# Designing a minibinder against a DUF7282 domain

A tyrosine on one of the target's strands offers both an aromatic face and a hydrogen-bonding hydroxyl, with a proline, an isoleucine and a valine providing nonpolar surface across the site. The target is a DUF7282 domain-containing protein from Roseobacteraceae, and the 63-residue binder meets it with two helices.

Target sequence: MAPAVEAVDQDVSNGVVSASKITAGENGWLVVHRTDAEMKPGPVVAYAPIRKGETTDVAAILQEEVASGDMLMLMIHAEAGGMKTGVFEYTLGATEDGPIKPDGKLVMTTITAQ

Starting binder: GKEREFFDNLFEDYKRQFLKLKKKYGLKSKKDRRLLKKTLINVIKKESEDFEEKKKEVDSLFQ

Folding the sequences together gives this model.
């Protein structure tokens, strides 16, 4: 089963960003990055745990306010680092809990905050 | 064990984030309550001896 993230444009003014469906090959993280029209991943603004398999309705909690019109990228990250601590440790460029890249491509989708 | 610690860490971290959200926004959206509750329940290790205790805790948080 190929990994995937499904999400739609949504109101995030109450601090919640959700994916409607996530398919994951391993336990890991749904991670929400700021992004732009060129789909460049930016800083992390939210994360949520995900389990191996298919999960509907995964909600991540925003760590900062996101305005209507802002673009977000929902992405699958690994639970890397070898210890499987259950603590999200990714910062941009870090080796821990980084994005998965099956076939060399990020597993992600973009949305615009309503 | 290590697996229990893993899920305990996921649960406590998400709960901490949820409590901050609730304090800031009041959690008035029925949709958001459902989504957040479902996500938190999904990180409880189902085979653990404290599964029912944690599930009760989650129910209480979303009352």
């Amino acid at each position: 089963m190929a990994p995937a993230v499904e999400a739609v444009d949504q109101d995030v003014s109450n601090g919640v960003v959700s994916a409607s469906k996530i398919t994951a090959g391993e336990n890991g993280w749904l991670v929400v990055h700021r992004t732009d029209a060129e789909m460049k991943p930016g800083p992390v603004v939210a994360y949520a745990p995900i389990r191996k398999g298919e999960t509907t309705d995964v909600a991540a909690i925003l760590q900062e306010e996101v305005a209507s019109g802002d673009m977000l990228m929902l992405m699958i990250h690994a639970e890397a680092g070898g210890m499987k601590t259950g603590v999200f440790e990714y910062t941009l460029g870090a080796t821990e809990d980084g994005p998965i890249k099956p076939d060399g491509k990020l597993v992600m989708t973009t949305i615009t905050a309503q | 064990g290590k697996e229990r610690e893993f899920f305990d860490n996921l649960f406590e971290d998400y709960k901490r984030q949820f409590l901050k959200l609730k304090k800031k926004y009041g959690l008035k959206s029925k949709k958001d309550r459902r989504l957040l509750k479902k996500t938190l329940i999904n990180v409880i290790k189902k085979e653990s001896e404290d599964f029912e205790e944690k599930k009760k805790e989650v129910d209480s948080l979303f009352q």

Nothing here is measured in a laboratory: all structures and binding effects are computed. Each step mutates the binder and is compared with the working design, the best so far.

## Step 1: R34H + L36K

What does R34H + L36K do on helix 2?

Prediction: The pair is expected to hurt greatly. Binder Leu36 rests against target Val16 and Ile61, whereas lysine reaches only Val16. Position 34 has no stable contact either way. A charge on this nonpolar patch is the likelier problem, though neither mutation is tested alone.

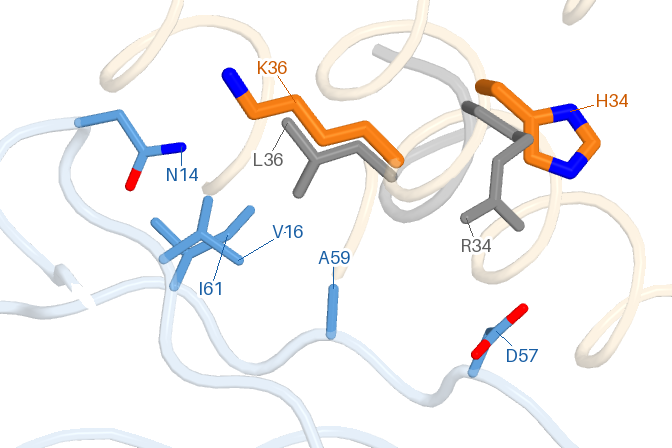
L36K and R34H near target Val16 and Ile61, with old side chains gray, new ones orange and target residues blue. The close-ups each come from a single predicted structure, whose polar contacts are dashed; only those that persist from model to model count as bonds in the text.

## Step 2: K38P + K45R

How does K38P + K45R fare?

Prediction: It ranks worse. Binder Lys38 hydrogen-bonds to target Thr56 and lies against Asp57; proline does neither and may also distort helix 2. Position 45 only grazes target Arg51, as lysine or arginine.

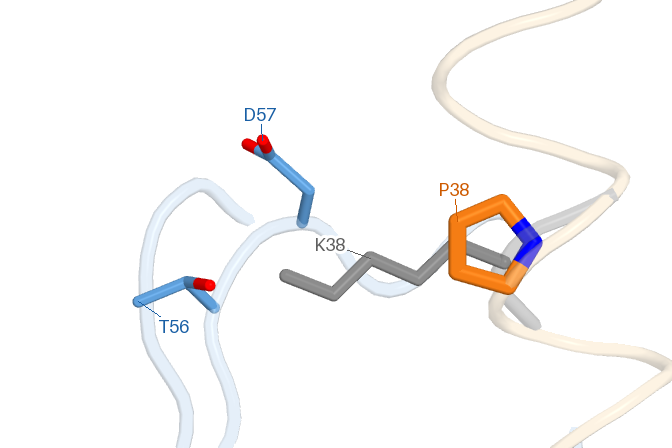
K38P beside target Thr56 and Asp57.

## Step 3: F6Y + D13W

What follows from F6Y + D13W on helix 1?

Prediction: The pair is predicted to destabilize the complex. Binder Phe6 touches target Glu79, Lys84 and Gly86, but tyrosine keeps only Glu79. Binder Trp13 leans on target Tyr47 without the hydrogen bond that aspartate makes. Either loss could matter.

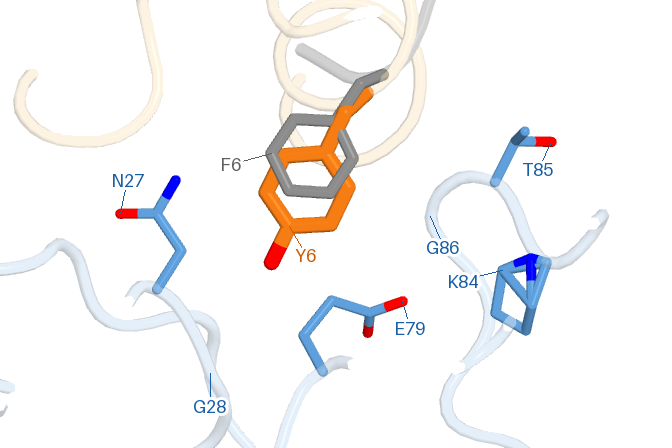
F6Y near target Glu79, Lys84 and Gly86.

## Step 4: L21Y + N42W

How does the site respond to L21Y + N42W?

Prediction: The result ranks worse. Binder Tyr21 adds target Val16 to its Gly15 and Ile61 contacts, and binder Trp42 spreads over target Pro49, Ile50 and Arg51. Binder Gln17 loses Ile61, but the contacts offer no clear explanation.

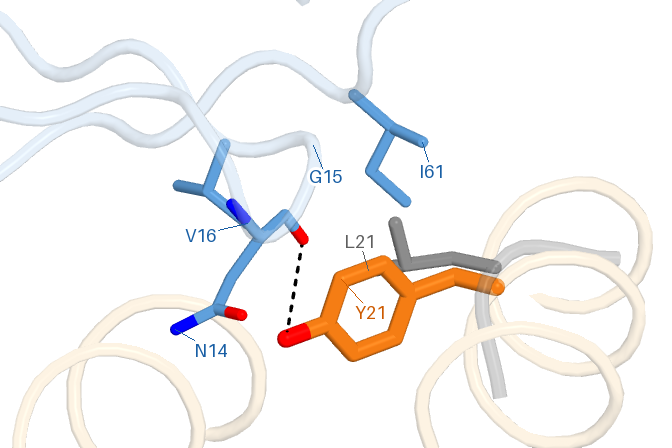
L21Y near target Gly15, Val16 and Ile61.

## Step 5: Q17E

What happens with Q17E alone?

Prediction: It is predicted to be very harmful. Binder Gln17 hydrogen-bonds to target Tyr47 and nestles against Tyr47 and Ile61. Glutamate gives up these contacts for a hydrogen bond to target Gln63. The side chains are similar in shape, so the added charge or lost amide is probably responsible.

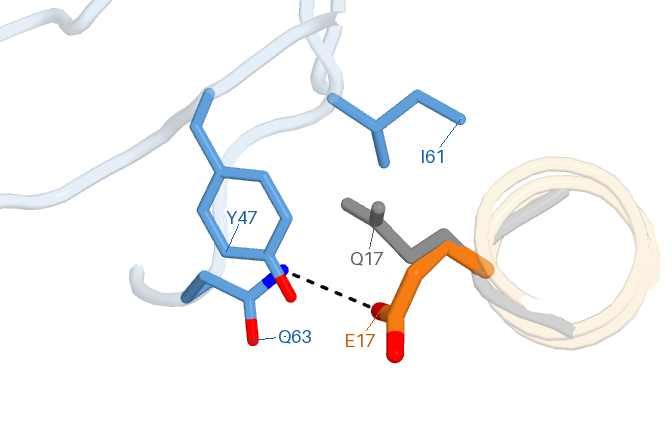
Q17E among target Tyr47, Ile61 and Gln63.

## Step 6: D32Q + L35Y

Where does D32Q + L35Y leave the design?

Prediction: It ranks about the same, so the starting binder remains the working design. Binder Gln32 adds a hydrogen bond to target Asn14, while Tyr35 adds one to target Asp57 and reaches Ser18. Such bonds may merely replace bonds to water.

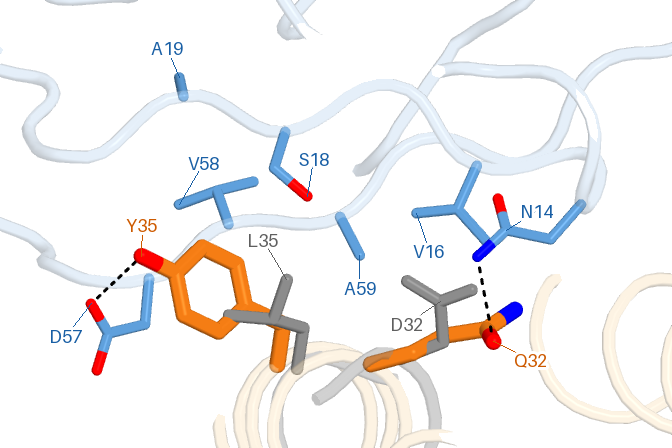
L35Y and D32Q near target Asn14, Val16, Ser18 and Asp57.

## Step 7: Y25K + D50S

What is the effect of Y25K + D50S?

Prediction: The pair is expected to help, and both mutations enter the working design. Binder Tyr25 lies on target Asn14 and Gly15; lysine instead hydrogen-bonds to the target's Ser13 backbone and forms a salt bridge with Glu65. That charge pairing is a plausible cause, although D50S, in a binder loop without lasting target contact, may contribute.

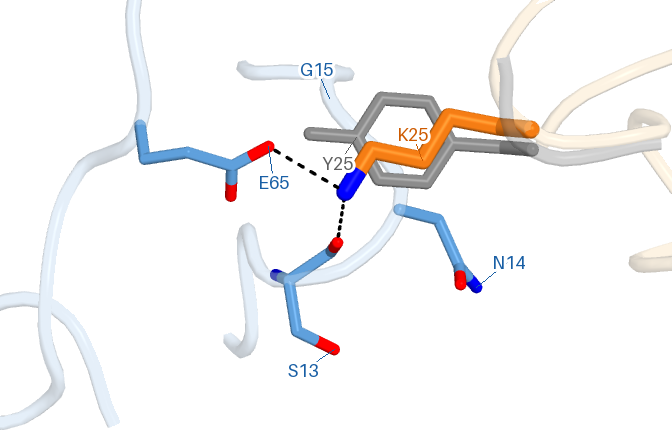
Y25K near target Ser13, Asn14, Gly15 and Glu65.

## Step 8: V43I

What does the extra methylene of V43I do?

Prediction: It is predicted to be harmless, without a gain, and is not kept. Binder Ile43 sits on target Pro49 as valine does and adds a backbone hydrogen bond to Arg51, while binder Tyr14 slips off Pro49. Either branched side chain seems to fit.

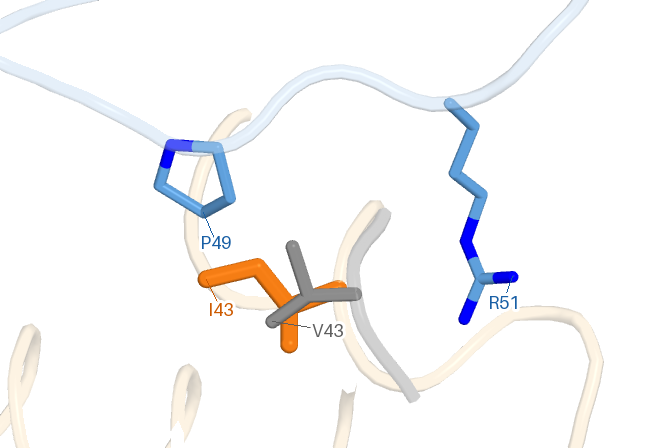
V43I beside target Pro49 and Arg51.

## Step 9: Q17W + N42D

How does Q17W + N42D compare?

Prediction: It is expected to hurt. Binder Trp17 trades glutamine's packing against target Tyr47 for a hydrogen bond to it, and touches Ile61 and Gln63. Binder Asp42 makes a backbone hydrogen bond to target Arg51. Meanwhile binder Lys38 loses a hydrogen bond to target Thr56 and its salt bridge with Asp57, which may outweigh the additions.

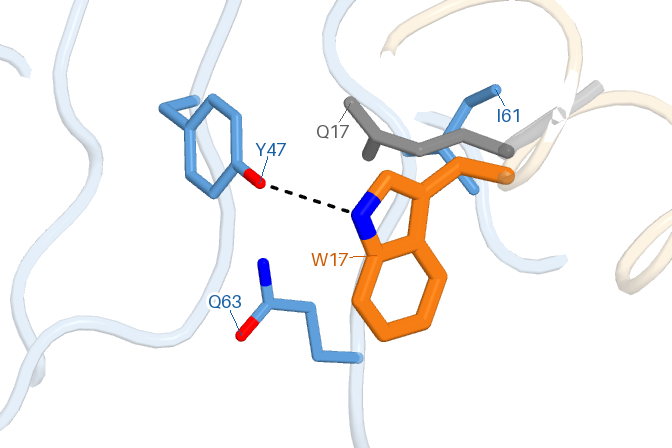
Q17W among target Tyr47, Ile61 and Gln63.

## Step 10: N9I + T39S

What comes of N9I + T39S?

Prediction: The pair is predicted to be harmful. Binder Asn9 hydrogen-bonds to the backbone of target Thr85 and touches Gly86; isoleucine has no polar group to offer and loses both. Binder Ser39 keeps threonine's bond to the target's Ala59 backbone and adds one to Asp57, so suspicion falls mainly on N9I.

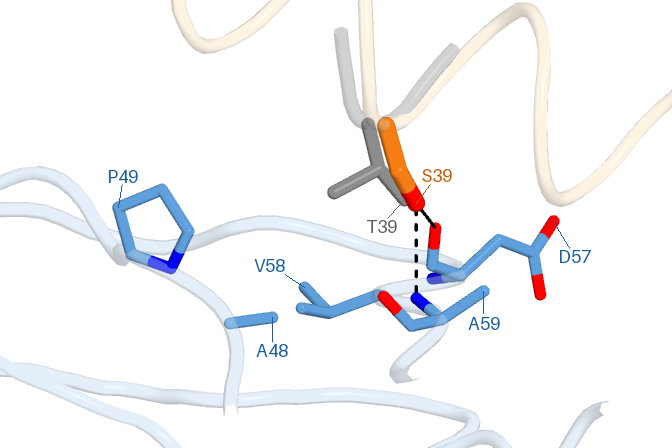
T39S near target Asp57, Val58 and Ala59.

## Step 11: Q17V + D32Y

What does Q17V + D32Y do?

Prediction: It ranks far worse. Binder Val17 touches target Ile61 but leaves Tyr47. Binder Tyr32 lies against target Asn14 and Val16, hydrogen-bonding to the Asp11 backbone in place of Asn14. Losing Tyr47 echoes Q17E, though the tyrosine's bulk could share the blame.

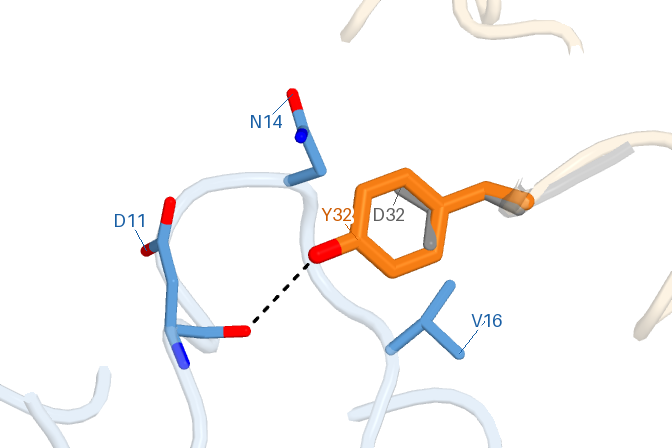
D32Y near target Asp11, Asn14 and Val16.

## Step 12: K45H

How does K45H fare?

Prediction: The ranking is essentially unchanged, and lysine stays. Both binder side chains only brush target Arg51, so there is probably little to gain or lose.

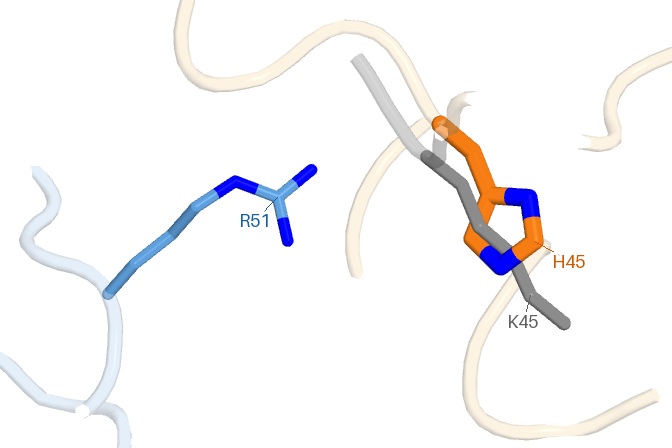
K45H beside target Arg51.

## Step 13: F7W

What follows from enlarging the ring with F7W?

Prediction: It is expected neither to help nor to hurt, and is set aside. Binder Trp7 keeps phenylalanine's contact with target Arg51 and reaches Asn27, but binder Phe6 loses Asn27, apparently an even trade.

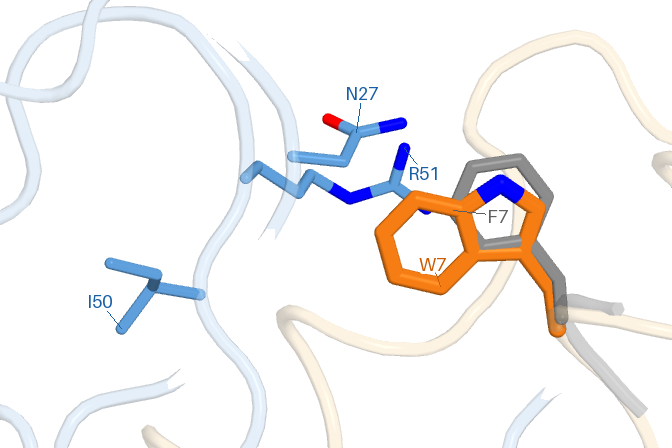
F7W near target Asn27, Ile50 and Arg51.

## Step 14: L35W + T39W

How does helix 2 take L35W + T39W?

Prediction: The pair is predicted to destabilize the complex severely. Beforehand, binder Leu35 touches target Asp57 and Thr39 hydrogen-bonds to the target's Ala59 backbone. Afterwards the binder cannot be placed reliably, so new contacts are unknown. Crowding is plausible, particularly where the small threonine sits close to the strand.

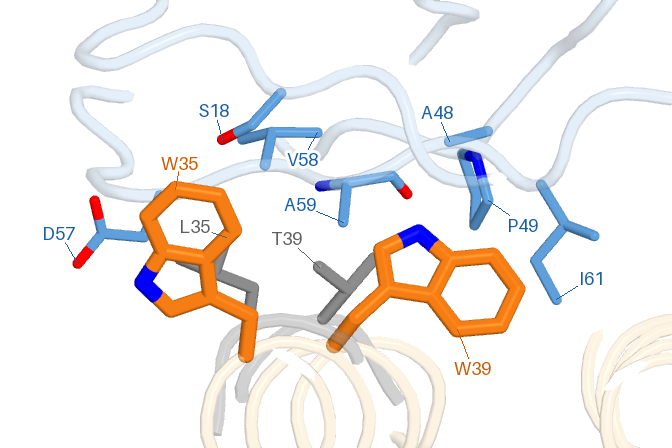
T39W and L35W near target Pro49, Asp57 and Ala59.

## Step 15: L10A + D32V

What is the effect of L10A + D32V?

Prediction: The pair is predicted to stabilize the complex, and both are carried forward. Binder Ala10 keeps target Pro49 but gives up leucine's contacts with Trp29 and Gly86. Helix 1 may settle differently as a result: binder Glu3, Glu5 and Phe6 gain target Asn27, Thr85 and Gly28, respectively. Binder Val32 replaces aspartate's hydrogen bond to target Asn14 with packing, and should suit nonpolar Val16 better. The two contributions cannot be separated.

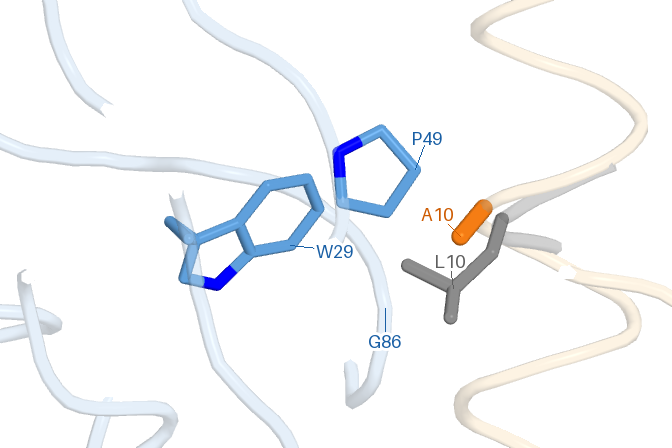
L10A near target Trp29, Pro49 and Gly86.

## Step 16: V32M

What does a longer side chain do in V32M?

Prediction: It ranks about level, and valine stays. Binder Met32 covers the same target residues, Asn14 and Val16, suggesting that extra length adds little here.

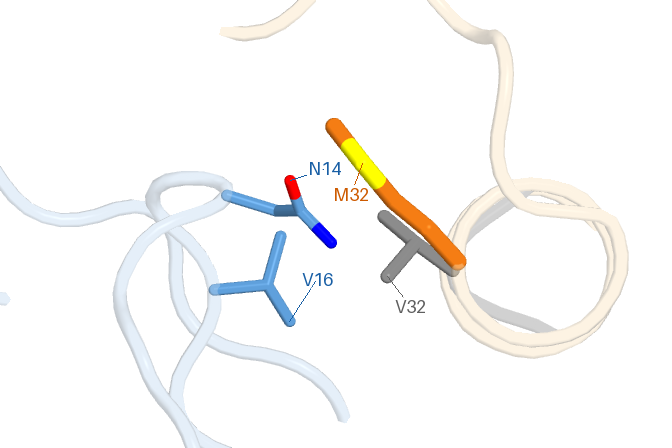
V32M beside target Asn14 and Val16.

## Step 17: Y14L + V32L

Where does Y14L + V32L leave the design?

Prediction: The pair is predicted to be harmless but no better, and is not kept. Binder Leu14 lacks tyrosine's hydrogen bond to the target's Ala59 backbone and only skims Ile61, while Leu32 still meets target Asn14 and Val16. New contacts from binder Glu3, Phe6 and Phe7 may compensate.

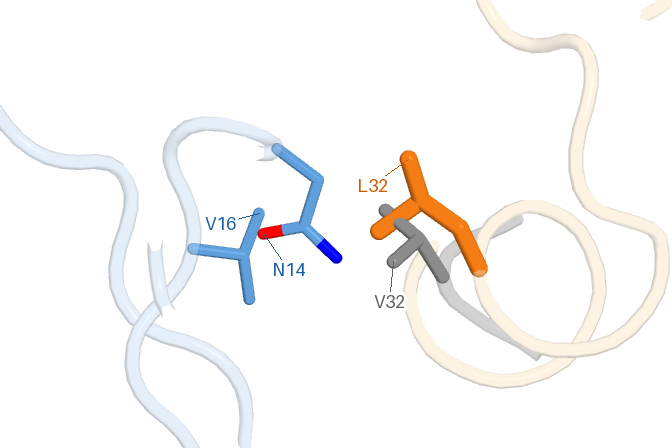
V32L beside target Asn14 and Val16.

## Step 18: K46G

What happens with K46G in a binder loop?

Prediction: It is predicted to be helpful and joins the working design. Position 46 hardly meets target Arg51 either way. Elsewhere, binder Glu3 swaps target Asn27 for a salt bridge with Arg51, Phe6 gains target Pro49 as Val43 loses it, and Phe7 gains target Ile50. The same gains appear in step 17 without benefit, so they are an incomplete explanation. Glycine may relax the loop or remove charge repulsion near Arg51.

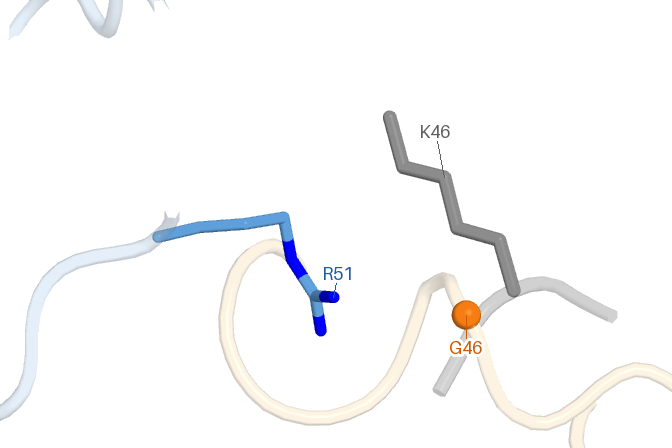
K46G near target Arg51.

## The resulting design

The best design carries L10A + Y25K + D32V + K46G + D50S. It ranks far better than the start, with a confidently predicted interface.

Final binder: GKEREFFDNAFEDYKRQFLKLKKKKGLKSKKVRRLLKKTLINVIKGESESFEEKKKEVDSLFQ

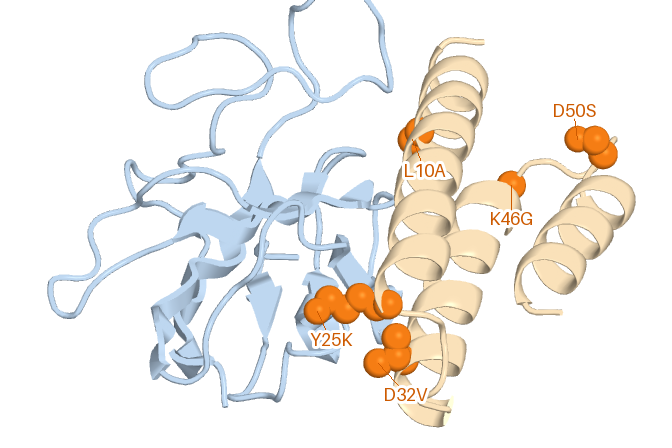
The final complex, with the target pale blue, the binder pale orange and side chains that differ from the start as orange spheres.

## What this target wants

At target Tyr47, the predictions favor binder Gln17, the best-supported choice, with Asp13 as another hydrogen-bond partner. Target Val16 and Ile61 appear to suit nonpolar side chains: binder Leu21, Leu36, and valine, methionine or leucine at 32. Around target Pro49, the favored arrangement is binder Phe6 beside a small Ala10.

Polar contacts complete the modelled interface. Binder Asn9 and Thr39 bond to the target backbone at Thr85 and Ala59, and binder Lys25, Lys38 and Glu3 pair with target Glu65, Asp57 and Arg51, respectively. The binder's loop position 46 does better with glycine than lysine.

The predictions argue against glutamate at binder position 17 and, less certainly because these come in pairs, against lysine at 36, proline at 38, isoleucine at 9 and tryptophans at 35 and 39 together. Larger aromatics add contacts in several places, yet no design that introduces one ranks better.